Interviewer: The target is an S24 family peptidase from Sulfuriflexus, possibly just one domain of it: MSGGCTSDVTEPFALQALGDSMEPEFEDGAIIIVDQAAPCGNGSYVVLDYQGETHFRQYVEEDGKKYMRPLNTAYETVELAEPFSVRGVVIQKYFKRKRTHYDWTTKEIAVARVTS

The starting design is a 74-residue minibinder: GAEEQAREMAEMLRSFSEEELEESIRDLQRAFASGFEIPKYEDGTKYEPVWEYVTVVKNGRTYRLRMPFAVRKN

Structure prediction before any mutation:
Amino acid sequence: MSGGCTSDVTEPFALQALGDSMEPEFEDGAIIIVDQAAPCGNGSYVVLDYQGETHFRQYVEEDGKKYMRPLNTAYETVELAEPFSVRGVVIQKYFKRKRTHYDWTTKEIAVARVTS
Amino acid sequence: GAEEQAREMAEMLRSFSEEELEESIRDLQRAFASGFEIPKYEDGTKYEPVWEYVTVVKNGRTYRLRMPFAVRKN
């Protein structure tokens, strides 16, 4: 597997956020649509495969290194030092009475530093 | 469970305008046909997909969406 934010599949897929590791942005139970063709960059919310497991995390690039970061700071950020594969980038969320869109092509995203 | 989650999804979709409802149904159906992921959980809790129908009646029209929900395994 190569590292990076690429996909060769064009159809979006879905996941359900469960637990609290991506709070406050992604609450337990949210239905999320993931675009396998959208570009991904620093601060994107991604689904990725790393060392045999699938993760839903924020993708972070800092000081030449790449990380997968849970939005809930009670959970550990992990450096992506080995090969990984990005399945796709979050583009929609359905939670309670709201449909949220995420557009990574035109926005700068403030990304907190990985090291404290 | 899945039945309660399906009811909540129906309520959310019913609150949308008809245009947004139709767009949402199309986007969701396409995504679920392509795949549904349940990511690894931090505490090892296991979940399984349970498929339910989500039915919305709006402006005299009936919309149905079959989708999975994560349900905790015993």
């Amino acid at each position: 597997m190569s590292g990076g934010c690429t996909s060769d599949v064009t159809e979006p897929f879905a996941l359900q956020a469960l637990g609290d590791s991506m709070e406050p942005e992604f609450e337990d139970g949210a239905i999320i649509i993931v675009d396998q063709a959208a570009p991904c960059g620093n601060g994107s919310y991604v689904v990725l495969d790393y060392q045999g497991e699938t993760h839903f995390r924020q993708y972070v690039e800092e000081d030449g290194k790449k990380y997968m970061r849970p939005l809930n700071t009670a959970y550990e950020t992990v450096e992506l030092a080995e090969p990984f594969s990005v399945r796709g980038v979050v583009i929609q969320k359905y939670f309670k009475r709201k449909r949220t869109h995420y557009d990574w092509t035109t926005k700068e995203i403030a990304v907190a530093r990985v090291t404290s | 469970g899945a039945e309660e989650q399906a009811r909540e999804m129906a309520e959310m979709l019913r609150s949308f305008s008809e245009e947004e409802l139709e767009e949402s149904i199309r986007d969701l159906q396409r995504a679920f046909a392509s795949g549904f992921e349940i990511p690894k959980y931090e505490d090892g809790t296991k979940y399984e997909p349970v498929w339910e129908y989500v039915t919305v009646v709006k402006n005299g029209r009936t919309y149905r969406l079959r989708m999975p929900f994560a349900v905790r395994k015993n």

Where do they meet?

Designer: The complexes are computed models, so every contact and binding outcome is a prediction rather than a measurement. The binder's two helices cover target Ile31, Ile33 and Tyr94, with salt bridges to target Glu11 and Arg99. The following loop pairs with the backbone of the target strand at Ala14 and Gln16, and the binder's own strands reach target Leu18 and Ile31. Each step modifies the best design so far, the parent.

Interviewer: Do Gln5→Ser and Arg30→Leu together reduce the binder's affinity?

Designer: No, predicted affinity stays about level. In the first helix, Ser5 loses the hydrogen bond to target Gln16. In the second, Leu30 gives up the salt bridge to target Glu11 and only grazes Pro12. Neither polar link seems essential. The parent stays.

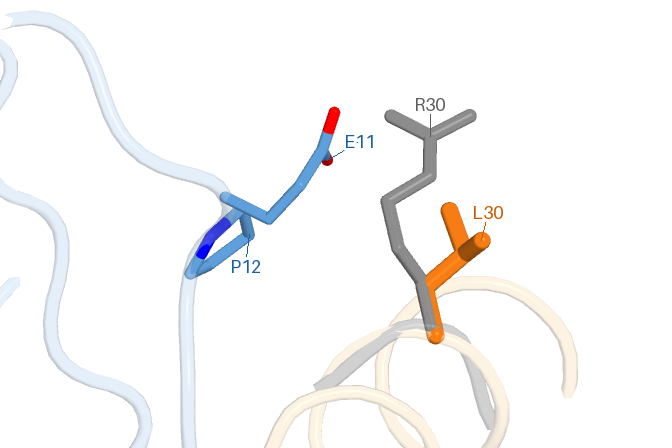
Arg30→Leu near target Glu11 and Pro12, with the old side chain gray, the new one orange and target residues blue. Throughout, dashed lines are the polar contacts of just the one model drawn; the description keeps to bonds found in a majority of the models.

Interviewer: Is Arg30→Glu likely to gain or lose affinity?

Designer: Likely to lose a great deal, so it is dropped. The variant has no reliably modelled placement, leaving its contacts unknown. Since leucine is tolerated in the previous pair, repulsion from target Glu11 is a likelier cause than the missing salt bridge alone.

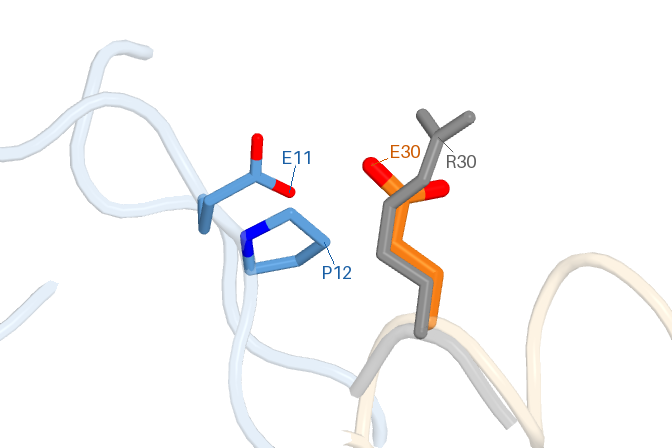
Arg30→Glu laid onto the parent's pose, near target Glu11 and Pro12.

Interviewer: Does Ser34→Ala make a better or a worse binder?

Designer: Neither; predicted binding is comparable. At the end of the second helix, alanine still rests against target Phe13 but lacks the hydroxyl that bonds to the backbone of target Pro12. That bond appears dispensable. The parent keeps serine.

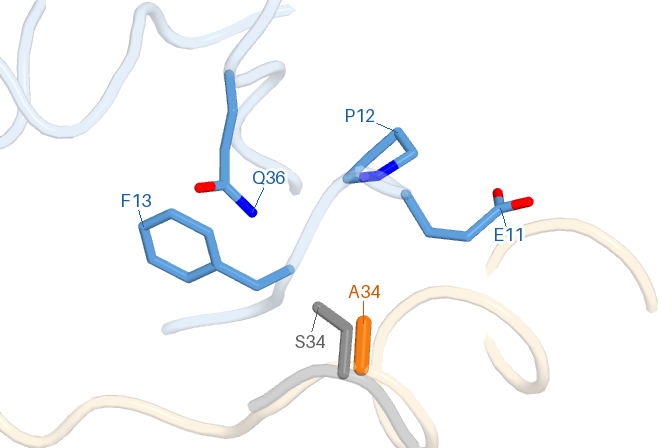
Ser34→Ala beside target Pro12 and Phe13.

Interviewer: Pick the word for binding with Met12→Phe: stronger or weaker?

Designer: Weaker, by a large predicted margin. From the first helix, the ring keeps methionine's contacts with target Tyr94 through Arg97 and adds Lys98. Other contacts shift, however, and binder Met9 leaves target Ile31. A rigid ring may unsettle a helix that flexible methionine lets sit comfortably. Met12 stays.

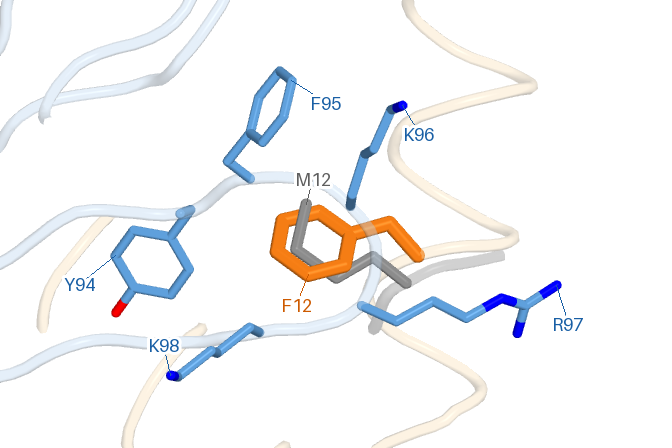
Met12→Phe against target Tyr94 through Lys98.

Interviewer: Does Glu37→Val reduce affinity?

Designer: No, it raises predicted affinity. This loop residue loses its salt bridge to target Arg87 but keeps its contact with Phe13 and its backbone bond to Ala14. Valine is nonpolar and favors an extended backbone, which plausibly suits a segment lying along a hydrophobic target strand. This variant becomes the parent.

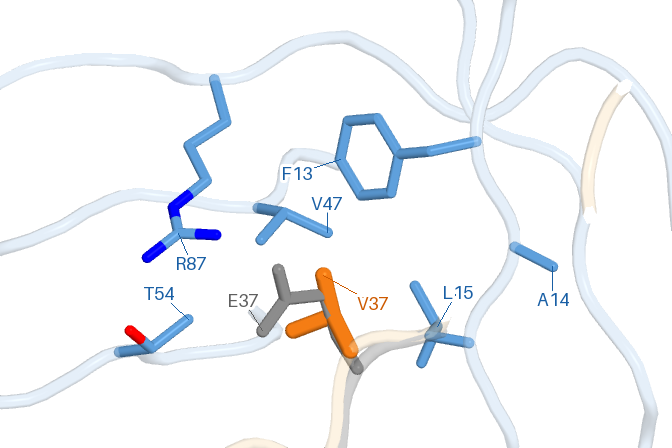
Glu37→Val among target Phe13, Ala14, Leu15 and Arg87.

Interviewer: Assess Phe36→Ser with Lys40→Gln: a likely gain or loss?

Designer: A large predicted loss. In the loop, Phe36 lies across target Ala14, Leu15 and Gln16, whereas serine only brushes Phe13 and Ala14. Gln40 meets target Phe56, giving up lysine's contact with Glu53 and backbone bond to Thr54. Binder Gly35 also loses its backbone bond to target Ala14. The loop seems to loosen, though either replacement could be responsible. Neither is kept.

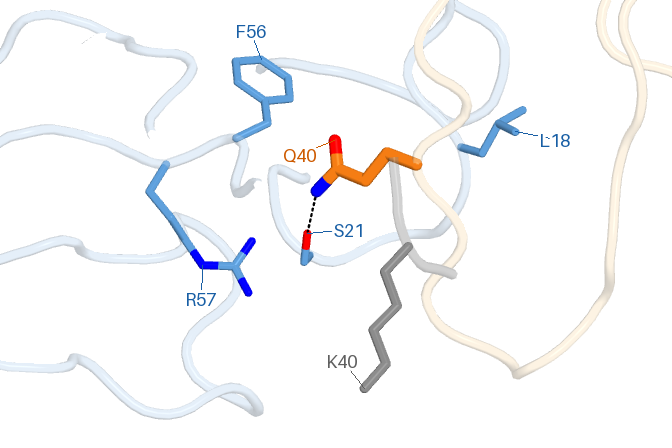
Lys40→Gln near target Leu18, Phe56 and Arg57, with the old binder laid onto the new pose.

Interviewer: Is the binder better or worse with Leu28→Val?

Designer: Worse, in the prediction. Leu28 reaches from the second helix to target Ile33 and Tyr94, and valine retains only Tyr94. The shorter side chain probably leaves this hydrophobic patch underfilled, and valine also suits helices less well. Leucine remains.

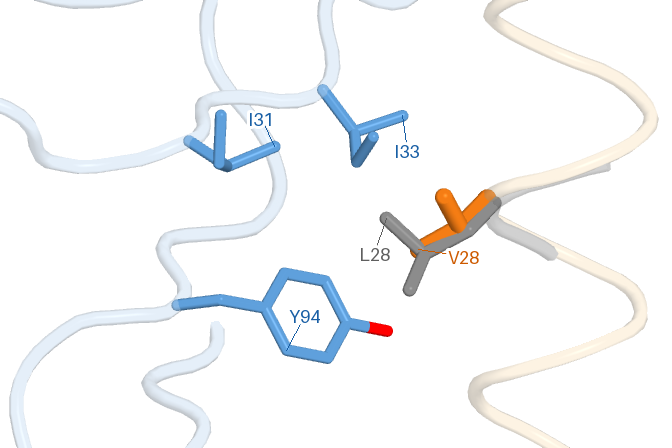
Leu28→Val facing target Ile31, Ile33 and Tyr94.

Interviewer: Stronger or weaker with Ser34→Asn?

Designer: Neither; computed binding is about equal. Asparagine preserves the hydrogen bond to the backbone of target Pro12 and lies against both Pro12 and Phe13, while binder Arg30 loses its salt bridge. Together with alanine, this suggests a tolerant position. The parent is unchanged.

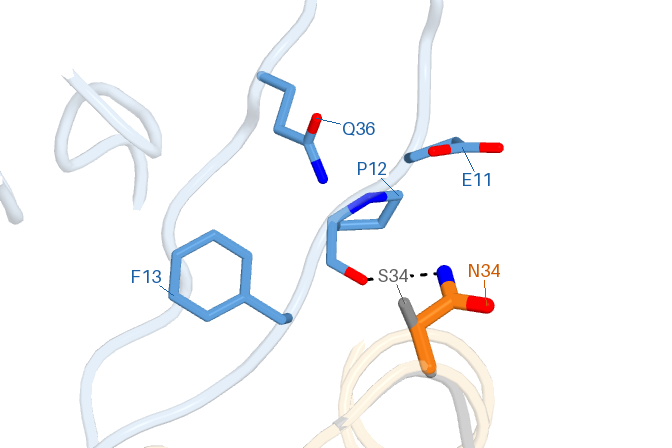
Ser34→Asn beside target Glu11, Pro12 and Phe13.

Interviewer: Do Leu28→Tyr and Phe36→Met reduce affinity?

Designer: Yes, predicted affinity falls sharply. Tyr28 still meets target Ile33 and Tyr94, while Met36 holds target Leu15 and Gln16 but loses Ala14. Binder Glu23 also loses its salt bridge to target Arg99. Tyrosine's bulk may shift the helix, or methionine may cover the strand less well; this step cannot separate them. Both are discarded.

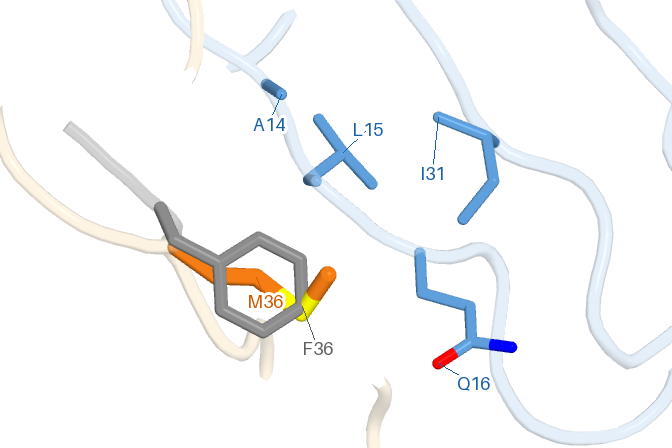
Phe36→Met over target Ala14, Leu15 and Gln16.

Interviewer: Is Met12→Phe with Pro39→Val likely to gain or lose affinity?

Designer: Likely to lose it. Phe12 again extends to target Lys98, and binder Met9 again leaves target Ile31. In the loop, Val39 keeps proline's contacts with target Thr54 and His55 but loses Leu15 and Phe56. Phe12 is suspect given its earlier result alone, but valine's share is unclear. The parent stands.

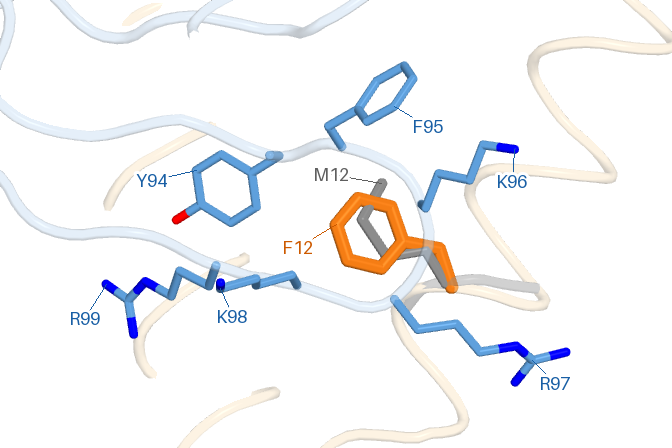
Met12→Phe alongside target Tyr94 through Arg99.

Interviewer: Does Leu28→Trp turn this into a better or a worse binder?

Designer: A far worse one, as modelled. Tryptophan keeps target Tyr94 but trades Ile33 for Ile31. Binder Met12 loses target Arg97, and binder Phe16 and Glu20 lose target Arg99, as though the large ring pushes the helices aside. Since smaller valine also does worse, this site seems to select for leucine's size and shape. Leu28 stays.

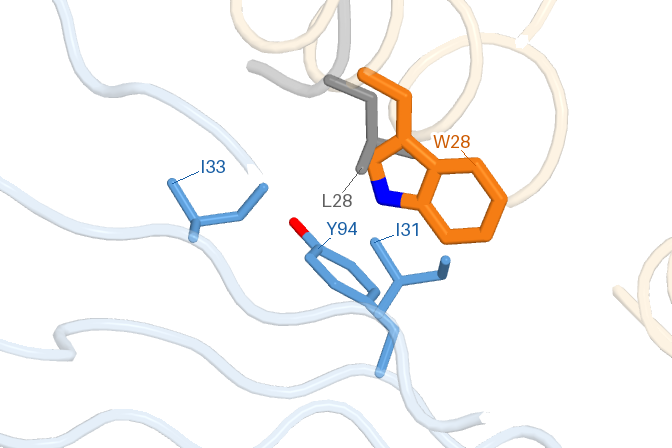
Leu28→Trp facing target Ile31, Ile33 and Tyr94.

Interviewer: Which word fits Tyr41→Lys with Pro68→Ala: stronger or weaker?

Designer: Stronger, by prediction. In the loop, Lys41 keeps tyrosine's contact with target Leu18 but loses Gly19. In the second strand, Ala68 lightly touches target Ile31, where proline has no lasting contact. Binder Phe32 also gains target Ile31, and binder Ser24 bonds to target Arg99. Removing proline may relax the strand, but neither replacement is tested alone. Both enter the parent, alongside Val37.

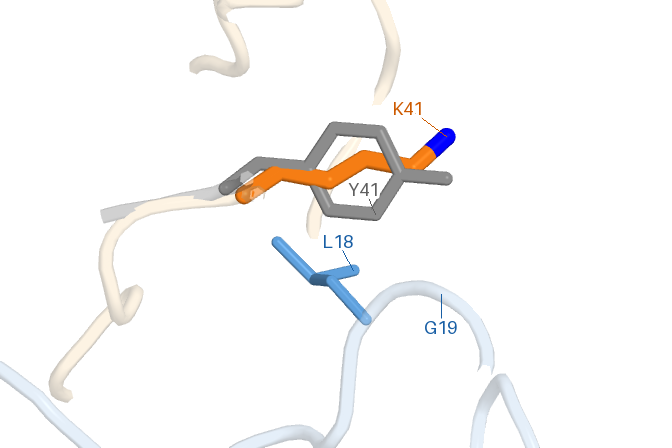
Tyr41→Lys near target Leu18 and Gly19.

Interviewer: Does Val37→Ile with Pro39→Val reduce affinity?

Designer: No, it leaves predicted affinity about as it is. Ile37 retains target Phe13 and the backbone bond to Ala14, losing Leu15 and the bond to Gln16. Val39 keeps target Phe56 and exchanges Leu15 for Thr54 and His55. The gains may offset the losses. Neither replacement is carried forward.

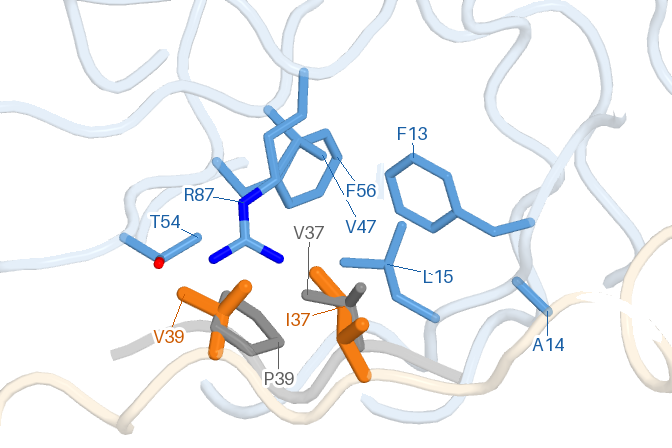
Val37→Ile and Pro39→Val among target Phe13, Leu15, Thr54 and Phe56.

Interviewer: Would Gln5→Arg gain or lose affinity?

Designer: Likely neither; affinity is expected to hold. The hydrogen bond to target Gln16 disappears, and arginine finds no stable partner. As with serine here, that bond seems to contribute little. The parent keeps Gln5.

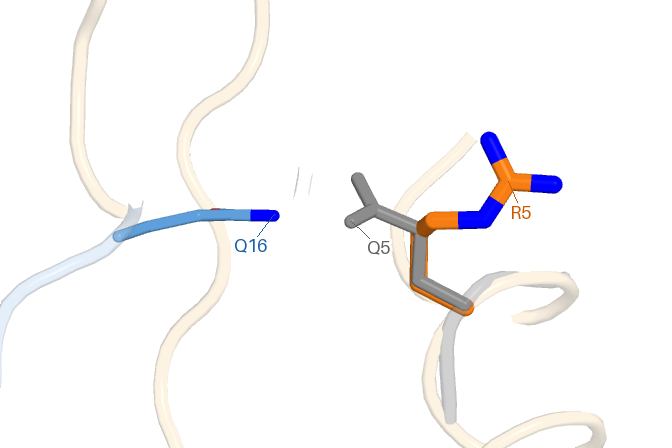
Gln5→Arg near target Gln16.

Interviewer: Do Ala68→Pro and Ala70→Val make a better or a worse binder?

Designer: A much worse one, in the models. Pro68 loses alanine's light touch on target Ile31, and neighboring binder Phe69 loses Ile31 too. Val70 keeps the backbone hydrogen bond to target Gln16 and the contact with Leu18, and now also presses against Gln16. Proline may distort the strand, or valine may crowd it; the cause is unresolved. Both alanines stay.

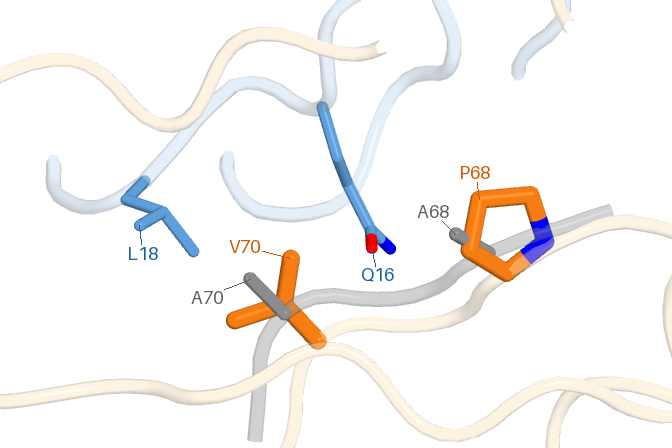
Ala70→Val and Ala68→Pro with target Gln16 and Leu18.

Interviewer: Stronger or weaker for Pro39→Asn with Glu42→Gln?

Designer: Weaker, as computed. Asn39 keeps target Phe56 but loses Leu15. Farther along the loop, Gln42 still rests on target Tyr75 but, being neutral, cannot form the salt bridge to Arg57. Reduced nonpolar contact, the lost charge pair or both could explain it. The parent is retained.

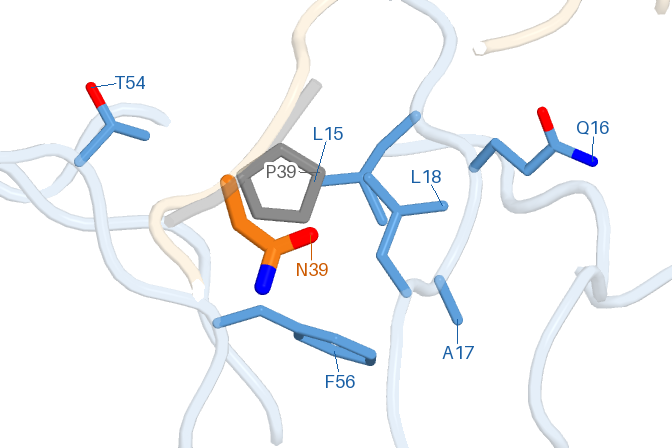
Pro39→Asn near target Leu15, Thr54 and Phe56.

Interviewer: Do Gln5→Arg and Arg72→Pro reduce affinity?

Designer: No, predicted affinity is about the same. Arg5 merely skims target Gln16 in place of the hydrogen bond. Binder position 72, in the second strand, has no persistent target contact with either side chain, which may be why proline is tolerated. Neither replacement is adopted.

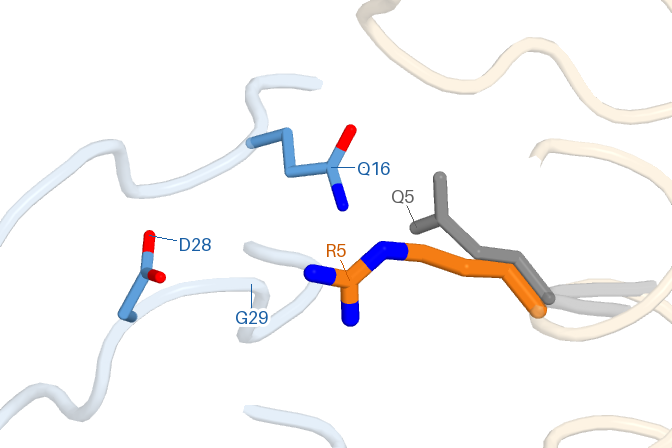
Gln5→Arg near target Gln16, Asp28 and Gly29.

Interviewer: Which design comes out best overall?

Designer: The one carrying Glu37→Val, Tyr41→Lys and Pro68→Ala. It is predicted to bind far better than the start, and its interface is modelled with confidence. Its sequence is: GAEEQAREMAEMLRSFSEEELEESIRDLQRAFASGFVIPKKEDGTKYEPVWEYVTVVKNGRTYRLRMAFAVRKN

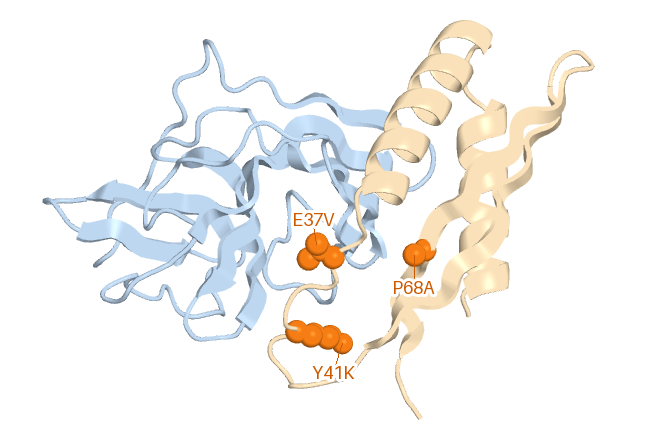
The final complex, with the target pale blue, the binder pale orange and the changed side chains Val37, Lys41 and Ala68 as orange spheres.

Interviewer: What does this target want from a binder?

Designer: The predictions favor well-fitted nonpolar side chains on the helices: flexible Met12 against target Tyr94 through Arg97, and medium-sized Leu28 against target Ile33 and Tyr94. Beside them, binder Glu23 and Asp27 pair with target Arg99, though neither is varied.

In the loop, they favor a branched nonpolar residue at binder position 37, with backbone bonds to the target strand. Aromatic Phe36, a nonpolar residue at 39, Lys40, Lys41, acidic Glu42 and small Ala68 and Ala70 also belong to the favored binder, though that evidence comes only from paired replacements. Binder positions 5, 34 and 72 tolerate the changes tried.

The predictions argue against phenylalanine at binder position 12, a shorter or much bulkier residue at 28, and a negative charge at 30, next to target Glu11. Less certainly, they discourage removing the ring at binder position 36 or restoring proline at 68. Overall, they reward a close fit more consistently than an individual side-chain hydrogen bond or salt bridge.